# Editing a nanobody against a viral DUF616 protein

The target was a DUF616 domain-containing protein from a viral metagenome, possibly a single domain of it. The site was a largely helical surface, flanked by loops, that mixed charged and hydrophobic side chains.

Target sequence: MDLAFYTYFYGSNNNPAFYIPEIPTLKYKCYYFTNNMNMFNLLKNSNWIPIFDNKPINENLIASCMDGKDIKVLPHKNDVLQSHSYLCYLDNKLIHIDIDFVERYINNYFIQQNYALLLRVHQFVHESVWNEFKESMLQERYRIQSDQYRQYIKSQLDNGLSETTPTHCTCNFIIRNMKHEKINSINETWYQHIQECGIQDQISFFFVKQIYESYIFPYTESQYKQHQNRQQYNMMSLINNVTRIVM

Starting nanobody: QVQLQESGGGLVQAGGSLRLSCAVSGSISNIVAMDWYRQAPGKQRELVASLLIDGFIIYADSVKGRFTITRDNAKNTVYLQMNSLKPEDTAVYYCHAREYDDDDDDYYSEYWGQGTQVTVSS

The two are predicted to dock like this:
């Protein structure tokens, strides 16, 4: 099947997201986009297909994250990605991708049914967008934008969208049907919402999913793992800053 | 391993005040957030206030300026001071704790109290 995988890293060598995972598979093309020349040179010695993007390096973590959102969310405007019938986006921290799962889900939900996107139901953030907001506040980069997230959420509620949903998704692994009639609309709507909301695209997707509900399939099975050091790093930074209060 | 016990609910007139308490016992070294949720009849449970382990505080807009979340580390107790109460604050209030779990990616533990009823009469 005409399937490809892609990820990105935008930022400096000191950015904590500077990481090259194992490729998802040798069976399909796997692209790694970066604006960092050191990362690009390291990728040449990997099984990834490195794509250099000439955007300037940004030392600010929020701005660096925003620089990559068009790669993540607008693959239909990307010269390399737009030619593939199916795309799988993954955060660069994800490993051990179950390729048989991806193929079965494309057959079942894109080919046999008319879904545009497949995303995983969040394992522990459910129901309210404020639960996603709360979970996001465990990370400093999201806290900086907390007022922006609140204003965005209020704007969506004023437009008649729901504060709660039966299914809230993670956005770290996204399977796209690039031939679907709605894919360009979904991608561009989400990118516009990211510009208003900020870097936590799980807050903006909470509302974009409601707009396109019938085209988005939320699945519950886990078919990947995260690189343990990144998850532990984020939680250890928070714990270390305040462990003196508990002790 | 963590146990949560709420107290301090009751009946109060509009404009009145209540202080909810949540006693925390067990292994608390990995708790990263202590929260208050509420659930009115026929509605979904909603976040009211959150106190993160580093002192960062979140309030729902509907309670901001009226409610205050605090912690007494010596008593391992989290409080919700509720002032200027309105009939729409009538709900069961739940204490909730979020624990860091280092076993696996995407894994977490959470704990819920039994809930305490708050009824605000007009």
């Amino acid at each position: 099947m005409d399937l490809a995988f892609y990820t990105y890293f935008y930022g400096s060598n000191n950015n904590p997201a500077f990481y090259i995972p194992e490729i998802p598979t040798l069976k399909y093309k796997c692209y790694y986009f970066t604006n960092n020349m050191n990362m690009f040179n390291l990728l040449k010695n990997s099984n990834w297909i490195p794509i250099f993007d000439n955007k300037p390096i940004n030392e600010n973590l929020i701005a660096s994250c925003m620089d990559g959102k068009d790669i993540k969310v607008l693959p239909h405007k990307n010269d390399v990605l737009q030619s593939h019938s199916y795309l799988c986006y993954l955060d660069n921290k994800l490993i051990h991708i179950d390729i048989d799962f991806v193929e079965r889900y494309i057959n079942n939900y894109f080919i046999q049914q008319n879904y545009a996107l497949l995303l995983r139901v969040h394992q522990f953030v459910h129901e309210s967008v404020w639960n996603e907001f709360k979970e996001s506040m465990l990370q400093e980069r999201y806290r900086i934008q907390s007022d922006q997230y609140r204003q965005y959420i209020k704007s969506q509620l004023d437009n008649g969208l729901s504060e709660t949903t039966p299914t809230h998704c993670t956005c770290n692994f996204i399977i796209r049907n690039m031939k679907h009639e709605k894919i360009n609309s979904i991608n561009e709507t989400w990118y516009q919402h990211i510009q208003e909301c900020g870097i936590q695209d799980q807050i903006s997707f909470f509302f974009v999913k409601q707009i396109y509900e019938s085209y988005i399939f939320p699945y519950t099975e886990s078919q990947y793992k995260q690189h343990q050091n990144r998850q532990q790093y984020n939680m250890m930074s928070l714990i270390n800053n305040v462990t003196r209060i508990v002790m | 391993q963590v146990q949560l016990q709420e107290s301090g609910g009751g009946l109060v007139q509009a404009g009145g005040s209540l202080r909810l308490s949540c006693a925390v016992s067990g292994s608390i070294s990995n708790i990263v957030a202590m929260d208050w949720y509420r659930q009115a009849p026929g509605k979904q449970r909603e976040l009211v206030a959150s106190l993160l382990i580093d002192g960062f505080i979140i309030y729902a807009d509907s309670v901001k300026g009226r409610f205050t979340i605090t912690r007494d580390n010596a008593k391992n107790t989290v409080y919700l001071q509720m002032n200027s109460l309105k009939p729409e604050d009538t709900a069961v209030y739940y204490c909730h704790a979020r624990e860091y779990d280092d076993d696996d990616d995407d894994y977490y533990s959470e704990y819920w109290g039994q809930g305490t009823q708050v009824t605000v009469s007009s």

All structures here were predicted, and every outcome was computed from them rather than measured. Numbering is sequential along each chain, not by an antibody scheme. Each mutant was compared with the baseline, the best design up to that point.

## Ser50 to Glu, Asp105 to His

The modelled interaction got far weaker, and the baseline stood. Ser50 in CDR2 had rested against target Lys134, and Asp105 in CDR3 against target Gln226. Glutamate might have crowded the lysine despite its complementary charge, but no reliable pose emerged to show this.

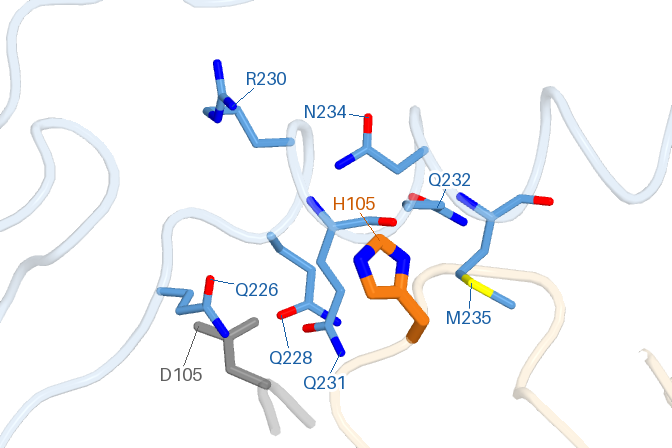
Asp105 to His on the earlier pose, near target Gln226 and Gln228, with the old side chain gray, the new one orange and target residues blue. Throughout, dashed lines are the polar contacts of just the one model drawn; some don't hold up in repeat predictions, and the text doesn't count them.

## Leu52 to Glu, Tyr100 to Asn

This mutant was much less likely to bind, by the model, and was dropped. Leu52 in CDR2 had covered target Met137 and Leu138, and Tyr100 in CDR3 target Met235 and Ile239. Placing a charge against a hydrophobic patch was probably costly, though the complex could not be modelled confidently.

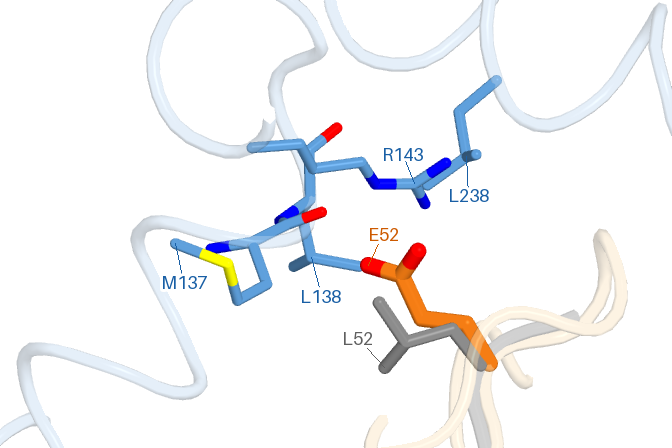
Leu52 to Glu on the earlier pose, with target Met137 and Leu138.

## Tyr100 to Arg, Glu110 to Asp

The pair was predicted to be neutral and was not kept. Arg100 held on to target Met235 but lost Ile239, while position 110 in CDR3 made no lasting contact either way. The tyrosine ring seemed dispensable.

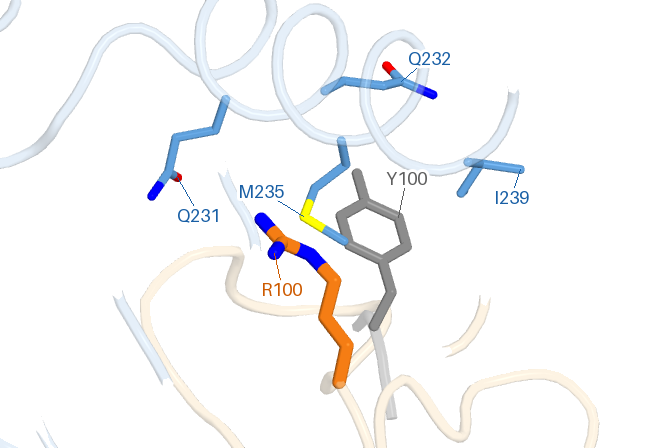
Tyr100 to Arg, with target Met235 and Ile239.

## Arg98 to Ile, Asp105 to Gln, Tyr108 to Arg

These CDR3 edits were inferior by the score and were discarded. Ile98 gave up the arginine's packing on target Phe124 and its salt bridge to Glu135, although Arg108 touched both instead. Gln105 moved to target Gln231, and binder Asp106 lost its bridge to target Arg120. With the pose shifting too, no single cause stood out.

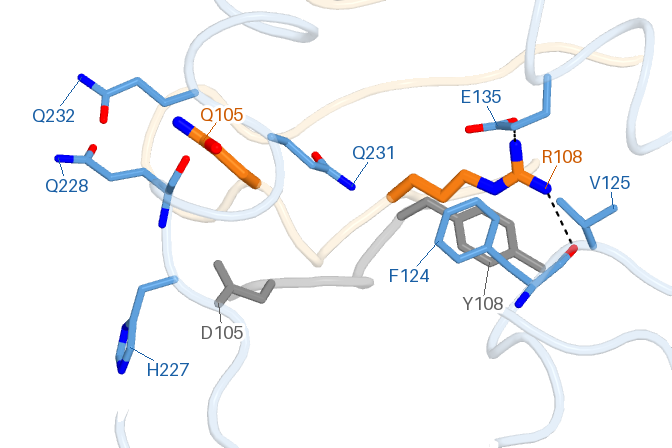
Asp105 to Gln and Tyr108 to Arg, with the old binder laid onto the new pose, near target Phe124, Glu135 and Gln231.

## Phe56 to Tyr, Arg98 to Ser

The predicted effect was positive, and both edits entered the baseline. Tyr56 in CDR2 preserved the ring's packing against target Met137 and Arg143, while Ser98 made no stable contact. The binder shifted, bringing its Tyr100 against target Gln231. These contacts did not readily explain the gain, but Arg98 evidently was not essential.

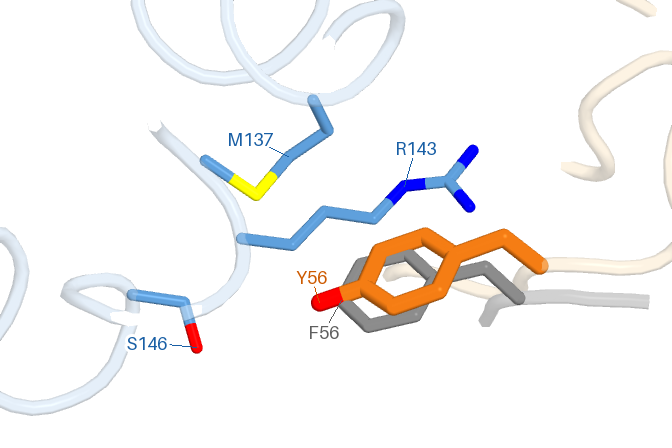
Phe56 to Tyr, with target Met137, Arg143 and Ser146.

## Ser50 to Pro, Asp105 to Glu, Tyr107 to Phe

Predicted to be strongly deleterious, this mutant was set aside. Pro50 still touched target Lys134, but in CDR3, Phe107 lost the tyrosine's contact with target Gln123, and Glu105 lost the faint ones with Gln226 and Gln228. Proline, lacking a backbone NH, may also have disturbed its strand.

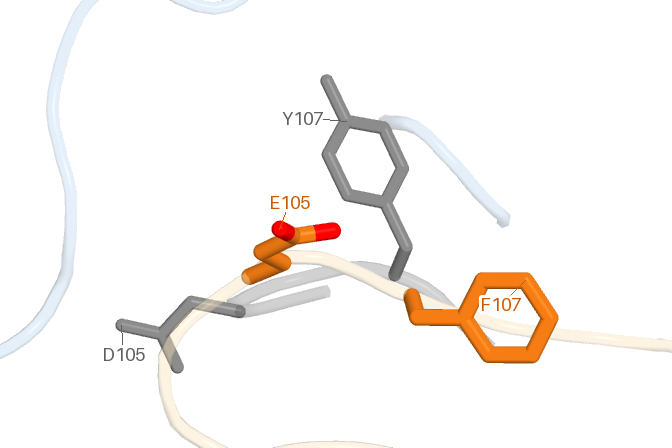
Asp105 to Glu and Tyr107 to Phe, with the old binder laid onto the new pose and no target residue close enough to draw.

## Val32 to Leu, Asp106 to Ala

The modelled interaction was about as strong as before, so the baseline remained. The longer Leu32 in CDR1 packed against target Leu138, which valine had only grazed, while Ala106 in CDR3 forfeited a hydrogen bond to target Gln226. Gain and loss may have cancelled.

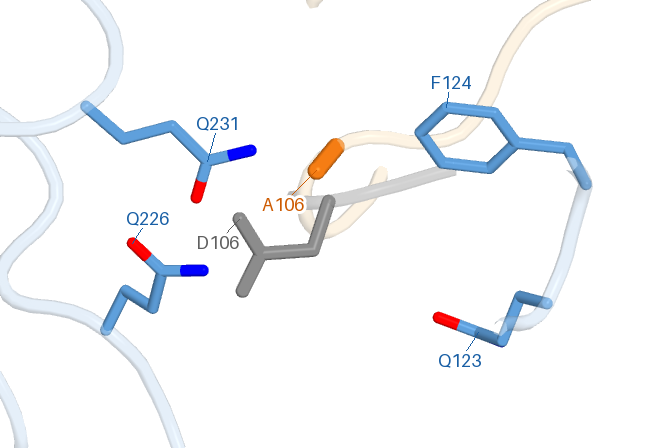
Asp106 to Ala, with target Gln226 and Gln231.

## Tyr100 to Arg, Asp102 to Glu

This mutant was superior by the score and became the baseline. Position 100 left target Gln231 and Met235 to pack on Phe124 and form a salt bridge with Glu135. Glu102 in CDR3, unlike the aspartate, brushed target Arg230, Met236 and Asn240. Arg100 had appeared earlier in a neutral mutant, so the removal of Arg98 may have freed this spot for it.

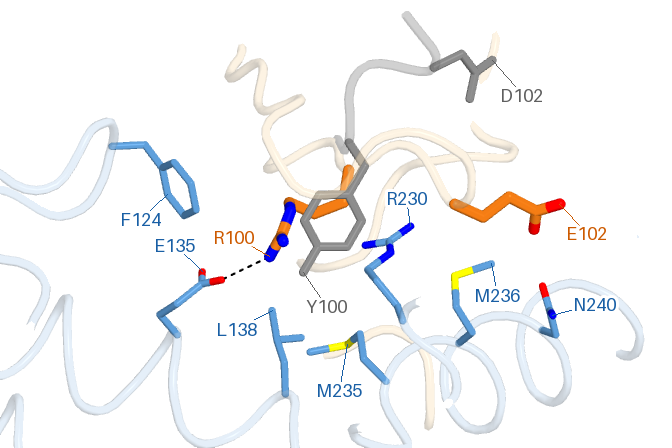
Tyr100 to Arg and Asp102 to Glu, with target Phe124, Glu135 and Arg230.

## Asp35 to Ser, Asp101 to Lys, Asp105 to Ser

Binding became far less likely, by the model, and none of the edits was retained. Asp35 in CDR1 had formed a salt bridge with target Lys134, and Asp105 another with target Arg230, while Asp101 in CDR3 had no regular partner. No trustworthy pose remained, plausibly because both charge pairs were gone.

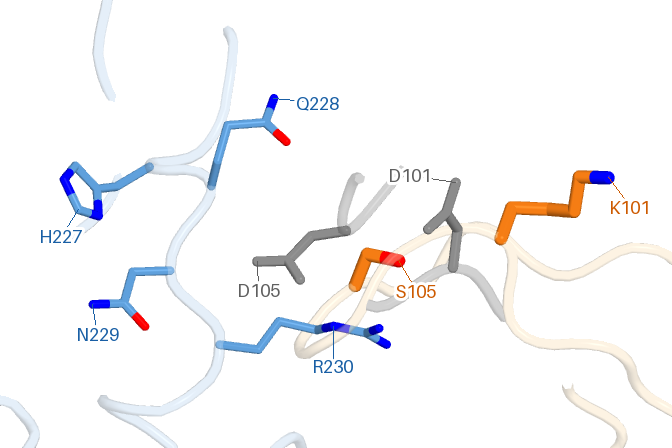
Asp105 to Ser and Asp101 to Lys on the earlier pose, near target Gln228 and Arg230.

## Tyr56 to Val, Glu102 to Asp, Tyr108 to Ile

The predicted effect was sharply negative, leaving the baseline unchanged. Val56 kept target Arg143 but traded Met137 for Val246, perhaps being too short to replace the ring. Ile108 still packed on target Phe124, and Asp102 made a backbone hydrogen bond to target Arg230. New contacts with target Tyr233 in the shifted pose did not compensate.

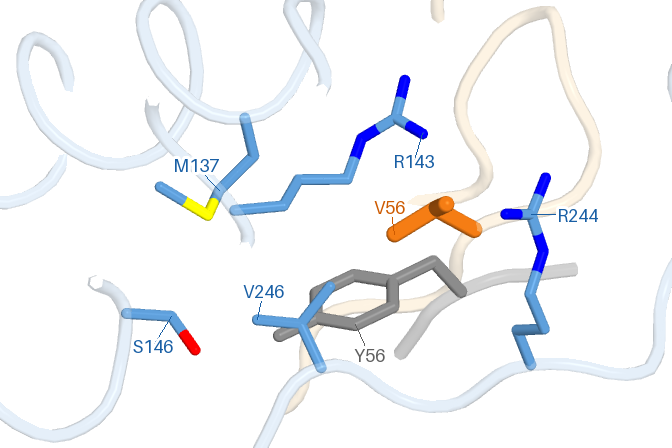
Tyr56 to Val, with target Met137, Arg143 and Val246.

## Ser50 to His, Ile53 to Val, Arg100 to Gly

Far inferior by the score, this mutant was rejected and had no dependable pose. Glycine removed the side chain that had paired with target Glu135, and histidine added bulk beside target Lys134. Either could have mattered more than trimming Ile53, the CDR2 residue against target Val242.

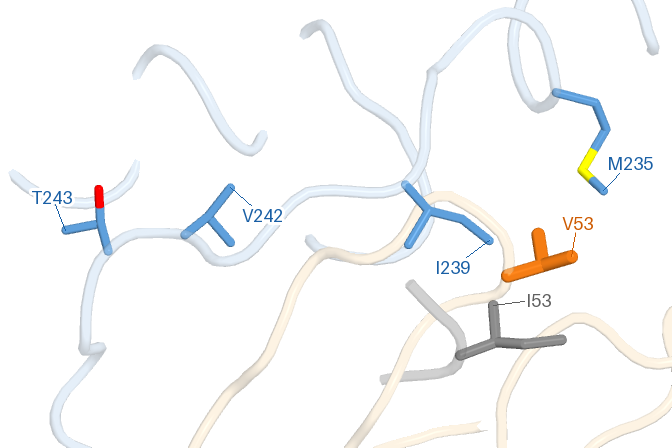
Ile53 to Val, with target Ile239 and Val242.

## Tyr56 to Ile, Arg100 to Tyr, Glu102 to Asp

The modelled interaction weakened greatly, and the baseline was kept. Ile56 exchanged target Met137 for Thr243, and Tyr100 lay on target Tyr233 instead of bridging to Glu135. As the binder moved, its Tyr59 and Asp61 lost target Arg150. Two edits merely restored earlier residues, which suggested that losing the ring at 56 drove this rearrangement.

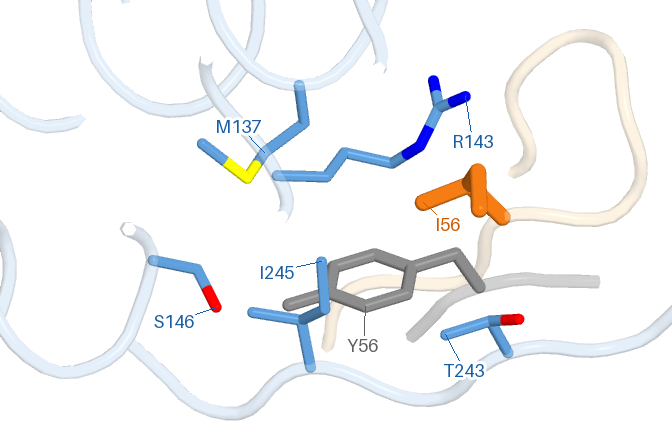
Tyr56 to Ile, with target Met137, Arg143 and Thr243.

## Ala33 to Phe, Ser109 to Tyr

This pair was predicted to be highly deleterious and went no further. Neither Ala33 in CDR1 nor Ser109 in CDR3 had touched the target consistently, and the mutant could not be placed with confidence. The contacts therefore offered no explanation.

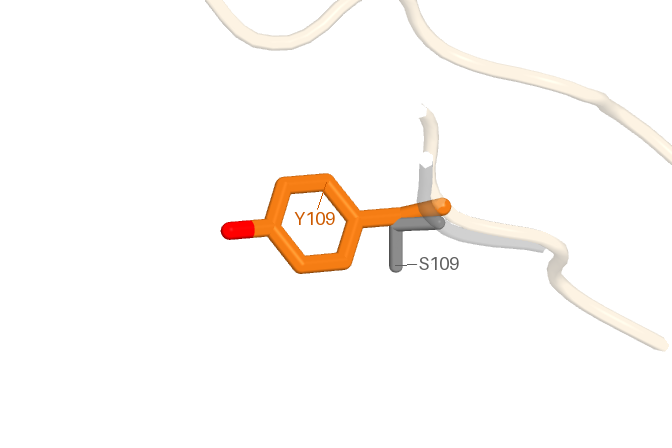
Ser109 to Tyr on the earlier pose, with no target residue close enough to draw.

## Ala33 to Phe, Ile53 to Lys, Glu110 to Asp

The modelled interaction got stronger, and the baseline took all three edits. Phe33 reached target Lys134, Glu135 and Leu138, probably filling space that alanine had left empty. Lys53 let go of target Val242, Asp110 stayed free, and binder Tyr108 gained packing and a hydrogen bond to the backbone of target Gln123. The ring was not tested alone, but its fit here cast suspicion on Tyr109 in the previous mutant.

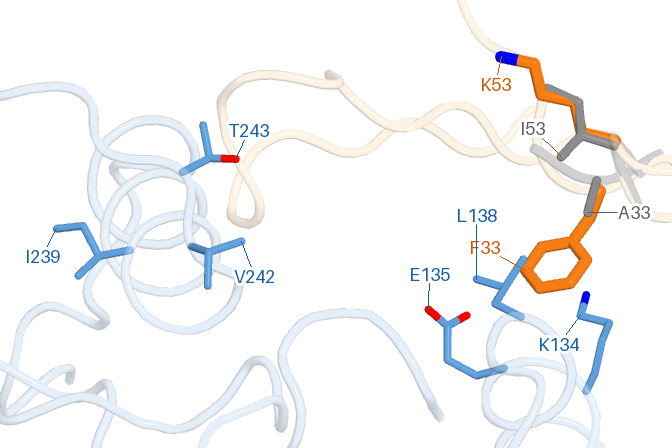
Ala33 to Phe and Ile53 to Lys, with target Lys134, Glu135, Leu138 and Val242.

## Asp35 to Tyr, Asp106 to Tyr

By the model, this mutant was far less likely to bind, and it was abandoned without a credible pose. Asp35 had paired with target Lys134, and Asp106 had rested on target Gln228. As with Ser35, losing the charge opposite the lysine was a plausible cause.

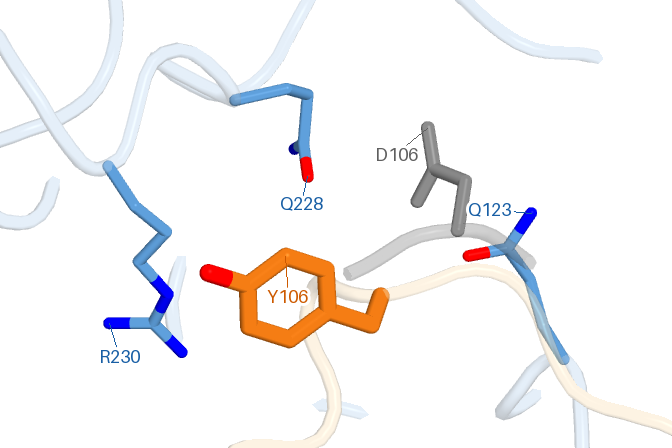
Asp106 to Tyr on the earlier pose, with target Gln123, Gln228 and Arg230.

## Asp54 to Gly, Tyr59 to Leu

These CDR2 edits had a negative predicted effect and were not adopted. Gly54 lost the salt bridge to target Arg143, whereas Leu59 kept the hydrogen bond to target Arg150, which ran through the binder's backbone. The missing charge pair was the likelier cause.

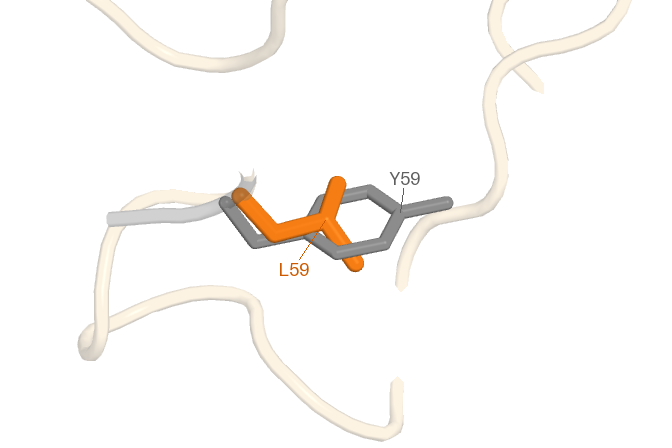
Tyr59 to Leu, with no target residue close enough to draw.

## What the predictions favor

The best design carried Ala33 to Phe, Ile53 to Lys, Phe56 to Tyr, Arg98 to Ser, Tyr100 to Arg, Asp102 to Glu and Glu110 to Asp. It was far superior to the start by the score, with a confidently predicted interface.

Final nanobody: QVQLQESGGGLVQAGGSLRLSCAVSGSISNIVFMDWYRQAPGKQRELVASLLKDGYIIYADSVKGRFTITRDNAKNTVYLQMNSLKPEDTAVYYCHASERDEDDDDYYSDYWGQGTQVTVSS

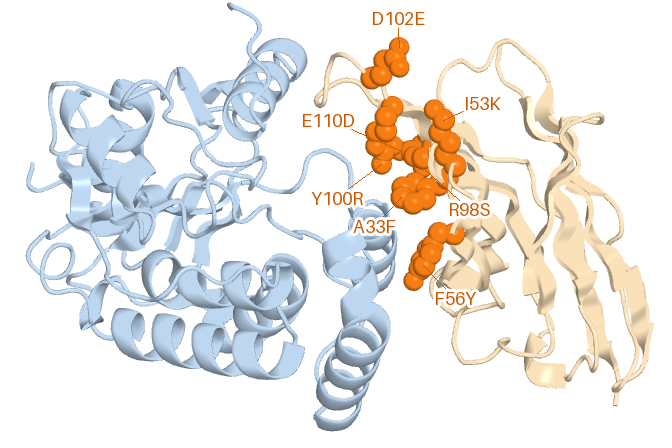
The final complex, with the target pale blue, the binder pale orange and the changed side chains as orange spheres.

The predictions favored a binder that surrounded target Lys134, with Asp35 supplying the opposite charge, framework Tyr37 a hydrogen bond, and Phe33, Leu47 and a small Ser50 the packing. Hydrophobic Leu52 and Ile58 and an aromatic ring at 56 covered the patch around target Met137. Complementary charges lined the edges: binder Asp54 met target Arg143, Asp61 met Arg150 and Lys154, and Arg100 met Glu135. Binder Tyr108 packed against the target's Gln123 and Phe124 loop.

Although edits always came in groups, the predictions argued against removing the acids at 35 and 54, replacing Ser50 with something larger, putting a charge at 52, or swapping the ring at 56 for a branched aliphatic side chain.